# Side-chain replacements in an antibody Fv against methionine adenosyltransferase

The target is methionine adenosyltransferase from the spotted fever group, possibly a single domain of it: MVFGYACNETDSFMPAPIYYAHLLMTRQVYLRKQNILSWLRPDAQSQVTLRYENNKPIAIDTVVLSTQHHPAIQQKDLIEAVMEEIIKQALPSNLLHKDTKYLINPTGRFL

The starting Fv, with VH and VL each numbered sequentially: VH: QVQLVQSGAEVKKPGASVKVSCKASGYSLRRSNINWVRQAPGQGLEWMGDIHLYYRFSQYDKKFQGRVTMTRDTSISTAYMELSRLRSDDTAVYYCARLYLEGNTFIVKLVWGQGTTVTVSS VL: DIQMTQSPSFLSASVGDRVTITCRASQGIDFEVAWYQQKPEKAPKRLIYATDILDSGVPSRFSGSGSGTEFTLTISSLQPEDFATYYCQQYQYGLLTFGQGTKLEIK

This is the structural model for those sequences.
Amino acid sequence: MVFGYACNETDSFMPAPIYYAHLLMTRQVYLRKQNILSWLRPDAQSQVTLRYENNKPIAIDTVVLSTQHHPAIQQKDLIEAVMEEIIKQALPSNLLHKDTKYLINPTGRFL
Amino acid sequence: QVQLVQSGAEVKKPGASVKVSCKASGYSLRRSNINWVRQAPGQGLEWMGDIHLYYRFSQYDKKFQGRVTMTRDTSISTAYMELSRLRSDDTAVYYCARLYLEGNTFIVKLVWGQGTTVTVSS
Amino acid sequence: DIQMTQSPSFLSASVGDRVTITCRASQGIDFEVAWYQQKPEKAPKRLIYATDILDSGVPSRFSGSGSGTEFTLTISSLQPEDFATYYCQQYQYGLLTFGQGTKLEIK
């Protein structure tokens, strides 16, 4: 995990892991602002771990996303919605590989 | 191209139930959140609840909790709102409204059904 | 639940006027406020969402603002097609509450 270094990996001048974690949170806020997923709640956090080769990001190794939600959404549907509507929409598909690990609310329900 | 088509007008007696359908066309069942809103004659808008067409989630305003049931049939892209133990003050136009994400844009559209008039009279 | 109280309930104005409609919430709202226009015998049309974001196809004479418990809809230069009933709506946490409406009529 690389934290707090400056690089030209993105147009935003943020380090790539922090930039991608920010995109995930921006997408979560967007879906709430639009009331598309009406069971989303405000509290959320994410972490993104990149795999580097020759000092360049080549893949996303791990995505962790925790989001507060209404108690009535079923866990299976929450996981699918976060995957399909947040992660896959916010992150570049060329960095999401078959070996990418996804941890969605890994400590359980977040009410 | 994206449309919501509701079932026709209904006349009911007090104590009966009514079930209004709302058929959605267009893309992305995953991104379809159907809201039900009613409007009594000469009155304002009143939210009843929402249901997702794909993800299994629905919720109701507490005023209708216990009398309203929202369901959906994903095979025909249709949401339903059933209101039981009807009273004369349930006479209203019932609207469905869909929030959806248009294609791969950032723009979320809101589309309304044409409304279904429900008249409750003895 | 969050209550939304609109003022005024009735507004008479002339074409070209600047009009402002206010909505007060019973508790603080982050940004989840929308504004709707409804003409007689028609379904409502959303004008503004997330406090100040103009919905697609809505003329730029419409604008929204506000924070906390006070939110406003402004029409900068009233047009003949703007005479309608306007509703504010909060949707914080996905639970929706409409204001009681403001009827805007020609003077």
């Amino acid at each position: 995990m690389v934290f707090g270094y400056a690089c030209n990996e993105t147009d935003s001048f943020m380090p790539a892991p922090i930039y991608y974690a920010h995109l995930l949170m921006t997408r979560q806020v967007y879906l709430r602002k639009q009331n598309i997923l009406s069971w989303l709640r405000p509290d959320a956090q994410s972490q993104v771990t990149l795999r580097y080769e020759n000092n360049k990001p080549i893949a996303i190794d791990t995505v962790v996303l925790s989001t507060q939600h209404h108690p009535a959404i079923q866990q299976k549907d929450l996981i699918e919605a976060v995957m399909e509507e947040i992660i896959k929409q916010a992150l570049p598909s060329n960095l999401l590989h078959k070996d990418t690990k996804y941890l969605i609310n890994p400590t359980g329900r977040f009410l | 191209q994206v449309q919501l088509v509701q079932s026709g007008a209904e006349v009911k007696k007090p104590g009966a139930s009514v079930k209004v359908s709302c058929k959605a066309s267009g893309y992305s069942l995953r991104r379809s959140n159907i809201n039900w809103v009613r409007q009594a004659p000469g009155q304002g808008l009143e939210w009843m609840g929402d249901i997702h067409l794909y993800y299994r989630f629905s919720q109701y305003d507490k005023k209708f909790q216990g009398r309203v049931t929202m369901t959906r049939d994903t095979s025909i892209s249709t949401a339903y709102m059933e209101l039981s133990r009807l009273r004369s003050d349930d006479t209203a136009v019932y609207y469905c409204a869909r929030l959806y994400l248009e294609g791969n844009t950032f723009i979320v559209k809101l589309v309304w059904g044409q409304g279904t008039t429900v008249t409750v009279s003895s | 639940d969050i209550q939304m109280t609109q003022s005024p309930s009735f507004l008479s104005a002339s074409v070209g006027d600047r009009v402002t409609i206010t909505c007060r919430a019973s508790q603080g709202i982050d940004f989840e406020v929308a504004w709707y226009q409804q003409k007689p015998e028609k379904a409502p049309k959303r004008l503004i969402y997330a406090t100040d974001i103009l919905d697609s196809g809505v003329p730029s004479r419409f604008s929204g603002s506000g924070s906390g418990t006070e939110f406003t809809l402004t029409i900068s230069s009233l047009q003949p097609e703007d005479f309608a009933t306007y509703y504010c709506q909060q949707y914080q946490y996905g639970l929706l509450t409409f204001g009681q409406g403001t009827k805007l009529e020609i003077k």

Every structure and every effect on binding described here is a computational prediction, not a measurement.

Design 1. VH F57V, Y100I and F106V on the target: probable large impairment. The smaller VH Val57 keeps target Trp39, Ala72 and Ile73 but loses His70. VH Val106 gives up the packing and backbone hydrogen bond that phenylalanine makes with target Tyr30, while VH position 100 has little contact either way. Lost aromatic surface is a plausible cause, though no single replacement can be blamed. The starting Fv remains the parent.

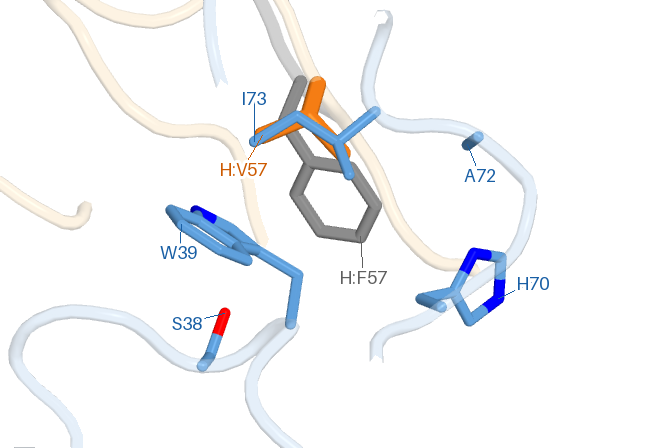
VH F57V beside target Trp39, His70, Ala72 and Ile73, with the old side chain gray, the new one orange and target residues blue. Only one of the repeated predictions is pictured each time, with dashes for its possible hydrogen bonds; some don't hold up in repeat predictions, and the text doesn't count them.

Design 2. Relative to the parent, VH R30L strengthens the predicted association with the target. This CDR-H1 position loses its salt bridge to target Glu80, and leucine finds no lasting partner. Elsewhere, VL Asp30 and Glu32 gain salt bridges to target Lys33, with VL Glu32 leaving target Arg32. The local contacts do not explain the gain, so the benefit may be indirect. This design becomes the parent.

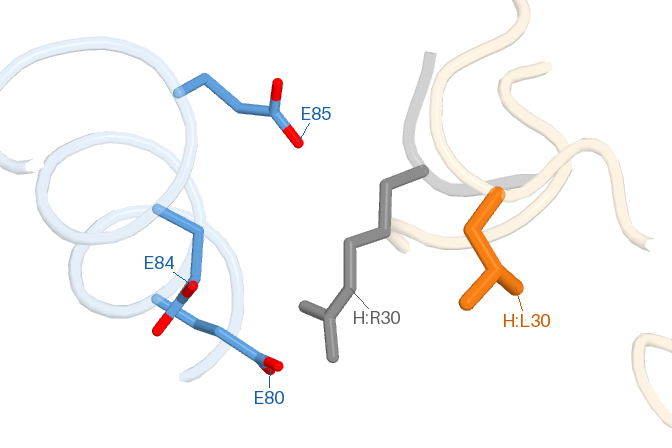
VH R30L with target Glu80, Glu84 and Glu85.

Design 3. When VH Y55F and VL D30S and E32D are introduced into the parent, predicted binding declines sharply. Without its hydroxyl, VH residue 55 in CDR-H2 loses the hydrogen bond to target Glu85 and the packing against Glu80 and Glu85. At target Lys33, VL Ser30 offers a hydrogen bond in place of a salt bridge, while VL Asp32 keeps its charge pair but loses packing. Either patch could account for the decline.

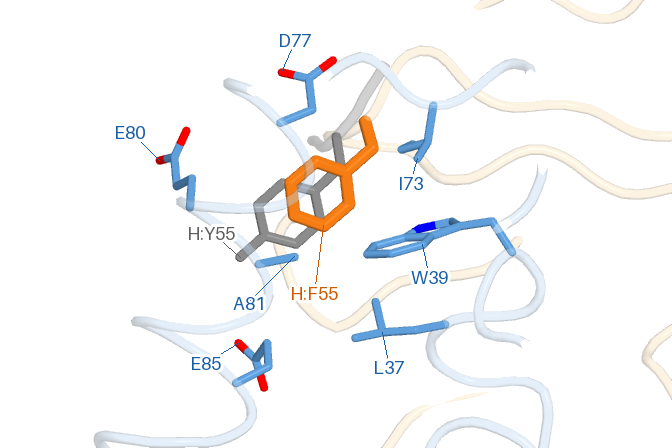
VH Y55F with target Leu37, Asp77, Glu80, Ala81 and Glu85.

Design 4. VL Y93D on the target: probable improvement. Neither the parent's tyrosine nor the new aspartate holds a persistent target contact from this CDR-L3 position, so direct contacts give no explanation. One possibility is that a negative charge suits a region of the target containing Arg32 and Arg41. The replacement is carried forward.

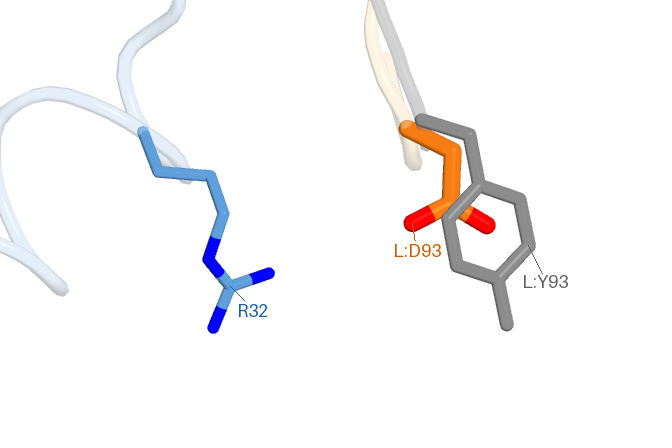
VL Y93D with target Arg32.

Design 5. Relative to the parent, VH R31D, L99W and F106W greatly weaken the modelled association. VH Asp31 loses arginine's salt bridge to target Glu85 and its packing against Glu84. In CDR-H3, VH Trp99 keeps target Asn35 but loses Ile36, and VH Trp106 extends from target Tyr30 to Thr26 and Arg27. Reversing a charge beside an acidic helix is a likely cost, although the bulky tryptophans may also contribute.

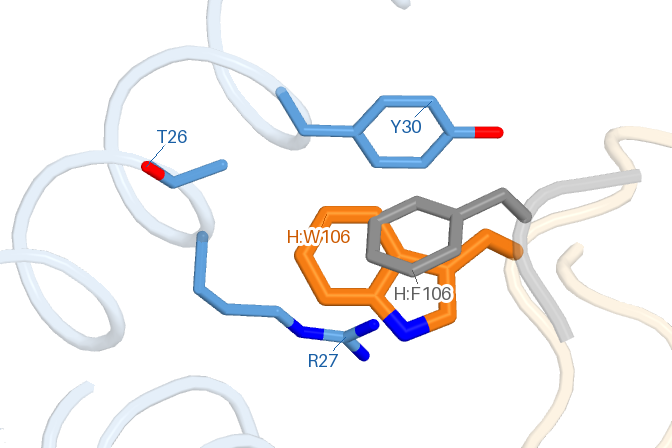
VH F106W with target Thr26, Arg27 and Tyr30.

Design 6. When VH R31K is introduced into the parent, predicted binding holds steady. Lysine preserves the salt bridge to target Glu85 and drops the packing against Glu84. This suggests that the positive charge matters more here than the particular shape of arginine. The parent keeps VH Arg31.

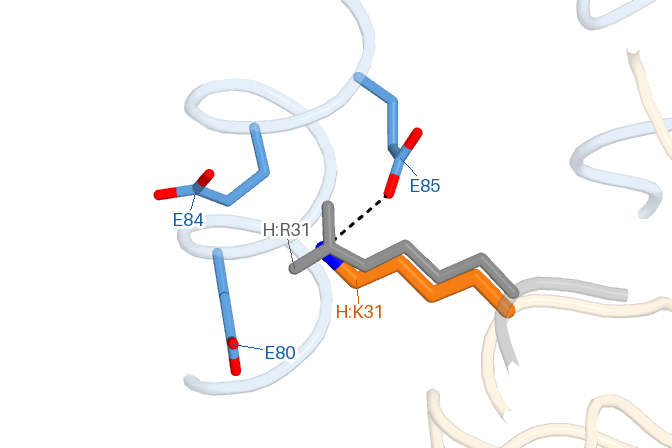
VH R31K with target Glu80, Glu84 and Glu85.

Design 7. VL Y49L on the target: probable large impairment. This framework tyrosine only grazes target Tyr30 and Gln34, and leucine actually packs against Gln34. However, VH Asn33 loses its hydrogen bond to the backbone of target Asn35, VH Val108 leaves target Tyr30, and VL Asp30 loses its salt bridge to target Lys33. The tyrosine may therefore support the surrounding loops, a role its own target contacts would not reveal.

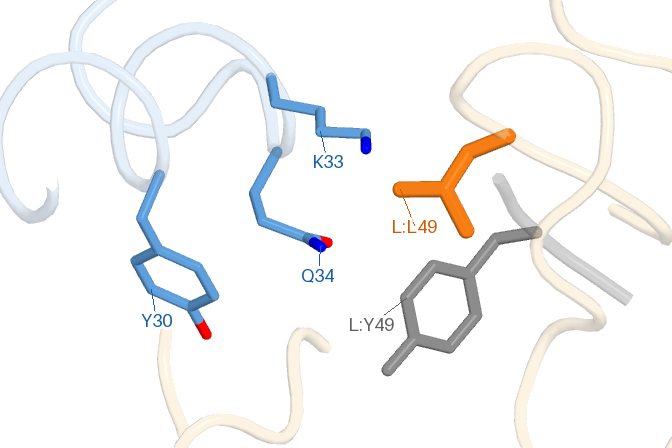
VL Y49L with target Tyr30, Lys33 and Gln34.

Design 8. Relative to the parent, VH Y55L weakens the predicted association. Tyrosine lies across target Leu37 and the helical residues Asp77, Glu80, Ala81 and Glu85, hydrogen bonding to the last. Leucine reaches only target Trp39 and Asp77, and neighboring VH Arg56 loses its hold on Asp77. This single replacement suggests that the site prefers a long ring with a polar tip to a plain hydrophobic group.

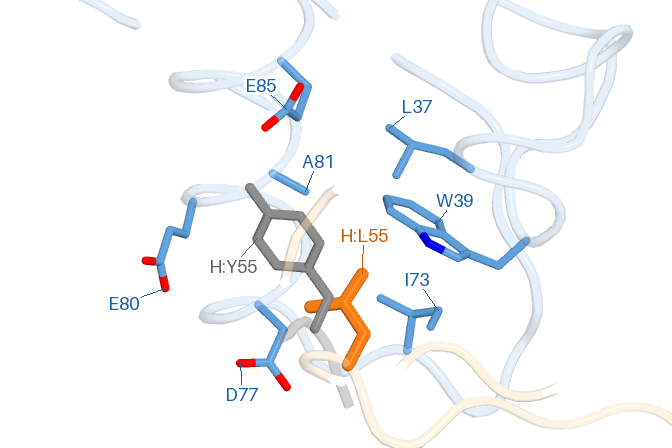
VH Y55L with target Leu37, Trp39, Asp77, Glu80 and Glu85.

Design 9. When VH R31K, Y55K and R56K are introduced together, computed binding declines. Neither CDR-H2 lysine settles against the target, so the tyrosine's broad contact and the arginine's contact with target Asp77 disappear. VH Lys31, tolerated alone in design 6, now only brushes target Glu85 and Gln89. Positive charge near an acidic helix appears to be no substitute for a close fit.

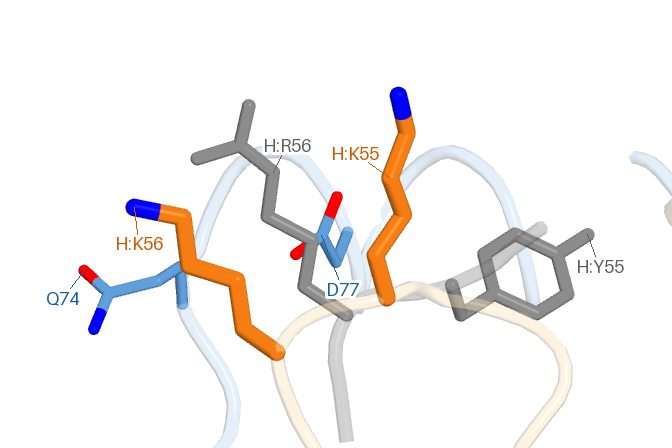
VH Y55K and R56K with target Gln74 and Asp77, the parent overlaid on the new pose.

Design 10. VH Y54H on the target: probable wash. Histidine retains the hydrogen bond to target Glu80, though not the tyrosine's packing against it. A ring that can donate a hydrogen bond seems sufficient at this CDR-H2 position. The parent is unchanged.

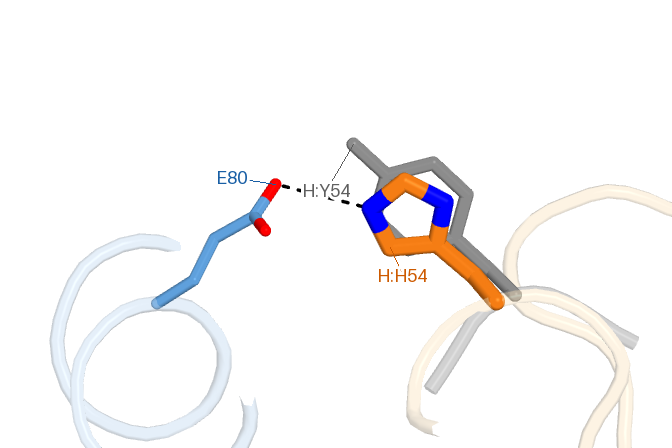
VH Y54H with target Glu80.

Design 11. Relative to the parent, VH R56D and N104Y with VL Y91D weaken the expected association. VH Asp56 keeps the backbone hydrogen bond to target Asp77 but sets one carboxylate near another. VL Asp91 loses tyrosine's hydrogen bond and packing with target Gln34, while VH Tyr104 gains packing against target Gln89. Repulsion and the lost CDR-L3 contacts plausibly outweigh that addition, but their effects cannot be separated.

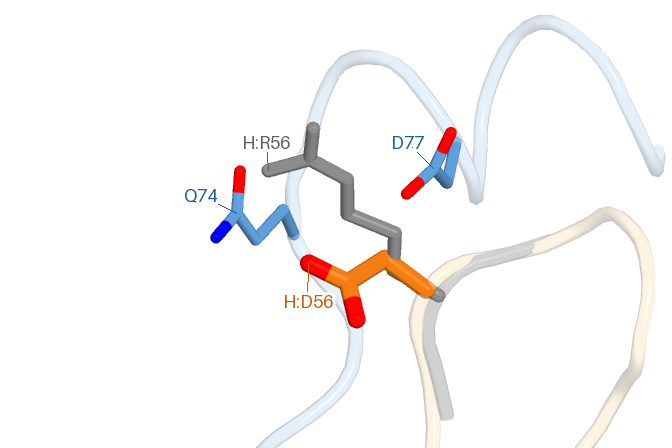
VH R56D with target Gln74 and Asp77.

Design 12. When VH Y100W is introduced into the parent, modelled binding stays about level. Both rings merely skim target Ile36. Added bulk seems to bring little at a CDR-H3 position that hardly engages the target, and the tyrosine stays.

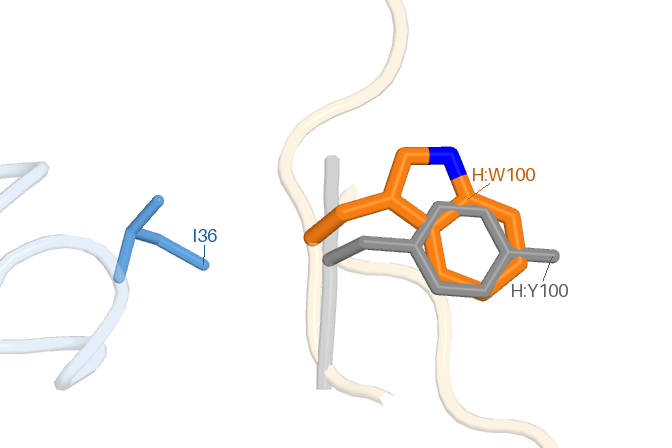
VH Y100W with target Ile36.

Design 13. VH F57K, Y100F and I107V on the target: probable large impairment. The variant cannot be placed reliably on the target, so its contacts are unknown. In the parent, VH Phe57 nests among target Ser38, Trp39, His70, Ala72 and Ile73, whereas the other replaced residues make only glancing contact. Putting a charge into that largely nonpolar site is the leading suspect, though it is not tested alone.

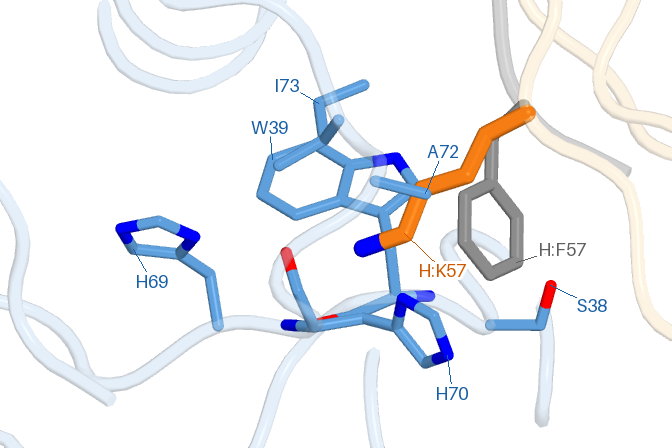
VH F57K overlaid on the parent's pose, with target Trp39, His70, Ala72 and Ile73.

Design 14. Relative to the parent, VH N33F with VL A50N and L96W strengthens the predicted association. VH Phe33 in CDR-H1 trades a hydrogen bond to the backbone of target Asn35 for packing against Ile36, Ser38 and Trp39. VL Asn50 and Trp96 turn marginal contacts into hydrogen bonds with target Gln34 and Asn35, respectively. Fuller coverage of this stretch probably outweighs losses such as the bond from VH Asp50 to target Ser38. All three replacements enter the parent, and the credit belongs to the set.

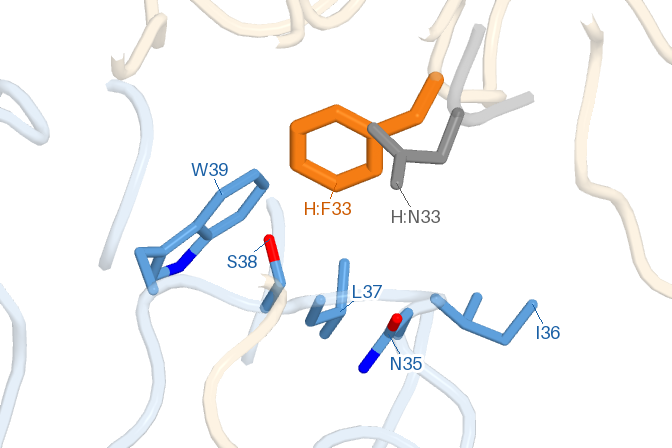
VH N33F with target Asn35, Ile36, Ser38 and Trp39.

Design 15. When VH F106Y and VL F31N and N50H are introduced into the parent, predicted binding holds steady. VH Tyr106 engages target Tyr30 just as phenylalanine does. VL Asn31 exchanges packing against target Lys33 for a hydrogen bond, and VL His50 loses the hydrogen bond to target Gln34. These positions appear tolerant, unless gains and losses cancel. None of the replacements is kept.

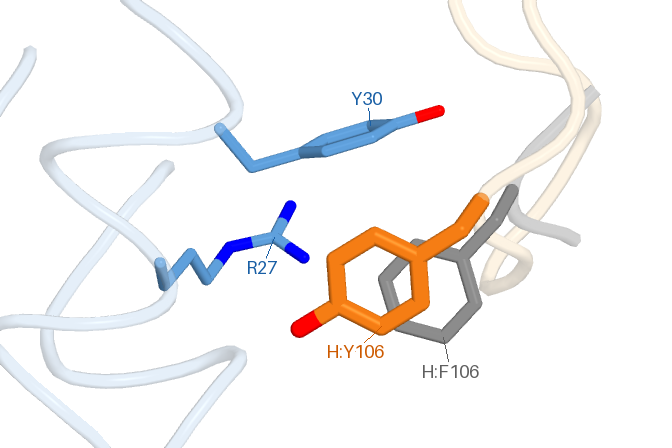
VH F106Y with target Arg27 and Tyr30.

Design 16. VH F106G on the target: probable wash. Removing the ring ends its packing against target Tyr30, but the backbone hydrogen bond survives and VH Val108 picks up target Ile36. The main chain may thus be what counts here. Valine in design 1 loses that bond too, though with other replacements and a different parent. VH Phe106 is retained.

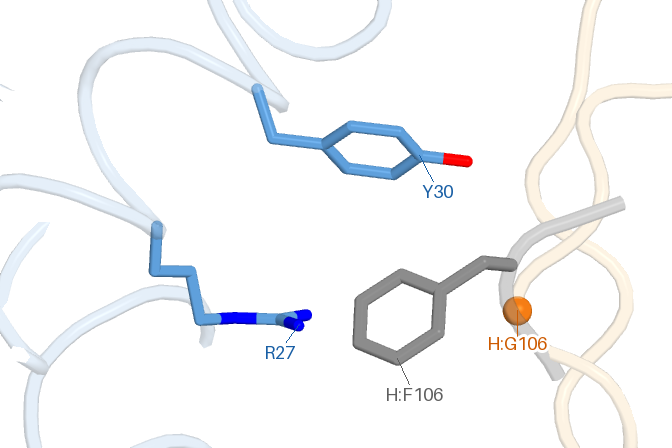
VH F106G with target Arg27 and Tyr30.

Design 17. Relative to the parent, VH L99T leaves the computed association essentially unaltered. Leucine rests against target Asn35, while the smaller threonine has only faint contact with Gln34, Asn35 and Ile36. This CDR-H3 packing apparently contributes little, and the parent stands.

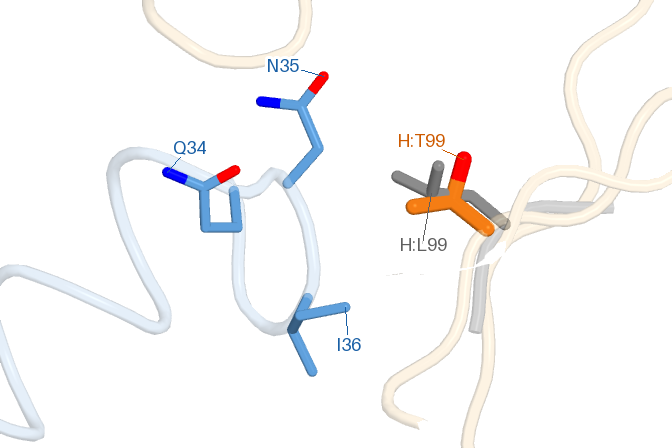
VH L99T with target Gln34, Asn35 and Ile36.

Design 18. When VH R31M, Y54T and F57Y are introduced into the parent, predicted binding declines. VH Met31 touches target Glu85 but cannot form arginine's salt bridges to Glu80 and Glu85, and VH Thr54 no longer reaches Glu80. VH Tyr57 keeps the same packing partners as phenylalanine. The lost polar contacts with the acidic helix are the likelier cause, although the added hydroxyl is not tested separately.

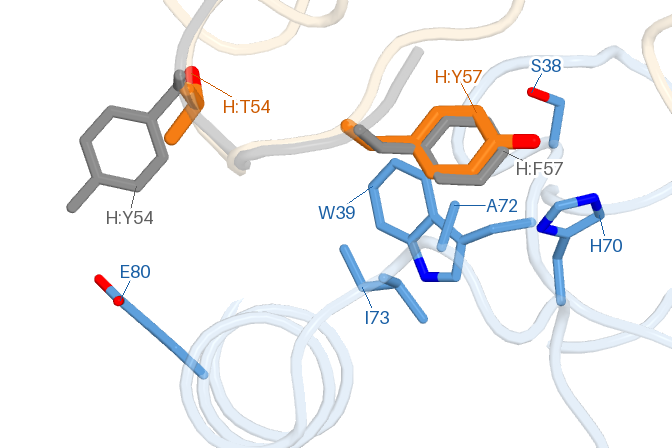
VH F57Y and Y54T with target Trp39, His70, Ile73 and Glu80.

The best of the series is design 14, which carries VH R30L and N33F with VL A50N, Y93D and L96W. It is predicted to bind far better than the starting Fv, and its interface is modelled with confidence.

Its sequence is: VH: QVQLVQSGAEVKKPGASVKVSCKASGYSLLRSFINWVRQAPGQGLEWMGDIHLYYRFSQYDKKFQGRVTMTRDTSISTAYMELSRLRSDDTAVYYCARLYLEGNTFIVKLVWGQGTTVTVSS VL: DIQMTQSPSFLSASVGDRVTITCRASQGIDFEVAWYQQKPEKAPKRLIYNTDILDSGVPSRFSGSGSGTEFTLTISSLQPEDFATYYCQQYQDGLWTFGQGTKLEIK

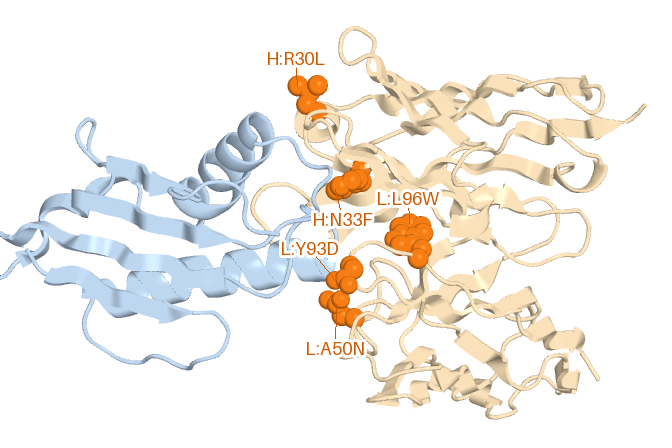
The whole final complex, with the target pale blue, the binder pale orange and side chains that differ from the start as orange spheres.

The predictions favor a binder that holds both the target's acidic helix and the adjoining loops. Against target Asp77, Glu80 and Glu85, they favor a positive side chain at VH 31, a hydrogen-bonding ring at VH 54, tyrosine at VH 55 and probably arginine at VH 56. Around target Trp39, the favored design places aromatic rings at VH 33 and 57. Along target Lys33 to Asn35, it offers acidic residues at VL 30 and 32, tyrosine at VL 91 and hydrogen-bonding side chains at VL 50 and 96, though this evidence comes from grouped replacements.

VH Leu30, VL Asp93 and framework VL Tyr49 are also preferred, for reasons their direct contacts do not show. VH 99, 100 and 106 allow some variation, with the tolerated replacements at VH 106 all keeping the backbone bond to target Tyr30. The predictions disfavor replacing VL Tyr49 or VH Tyr55 with leucine, and they disfavor combinations that put a small or charged residue at VH 57 or turn acidic side chains toward the acidic helix.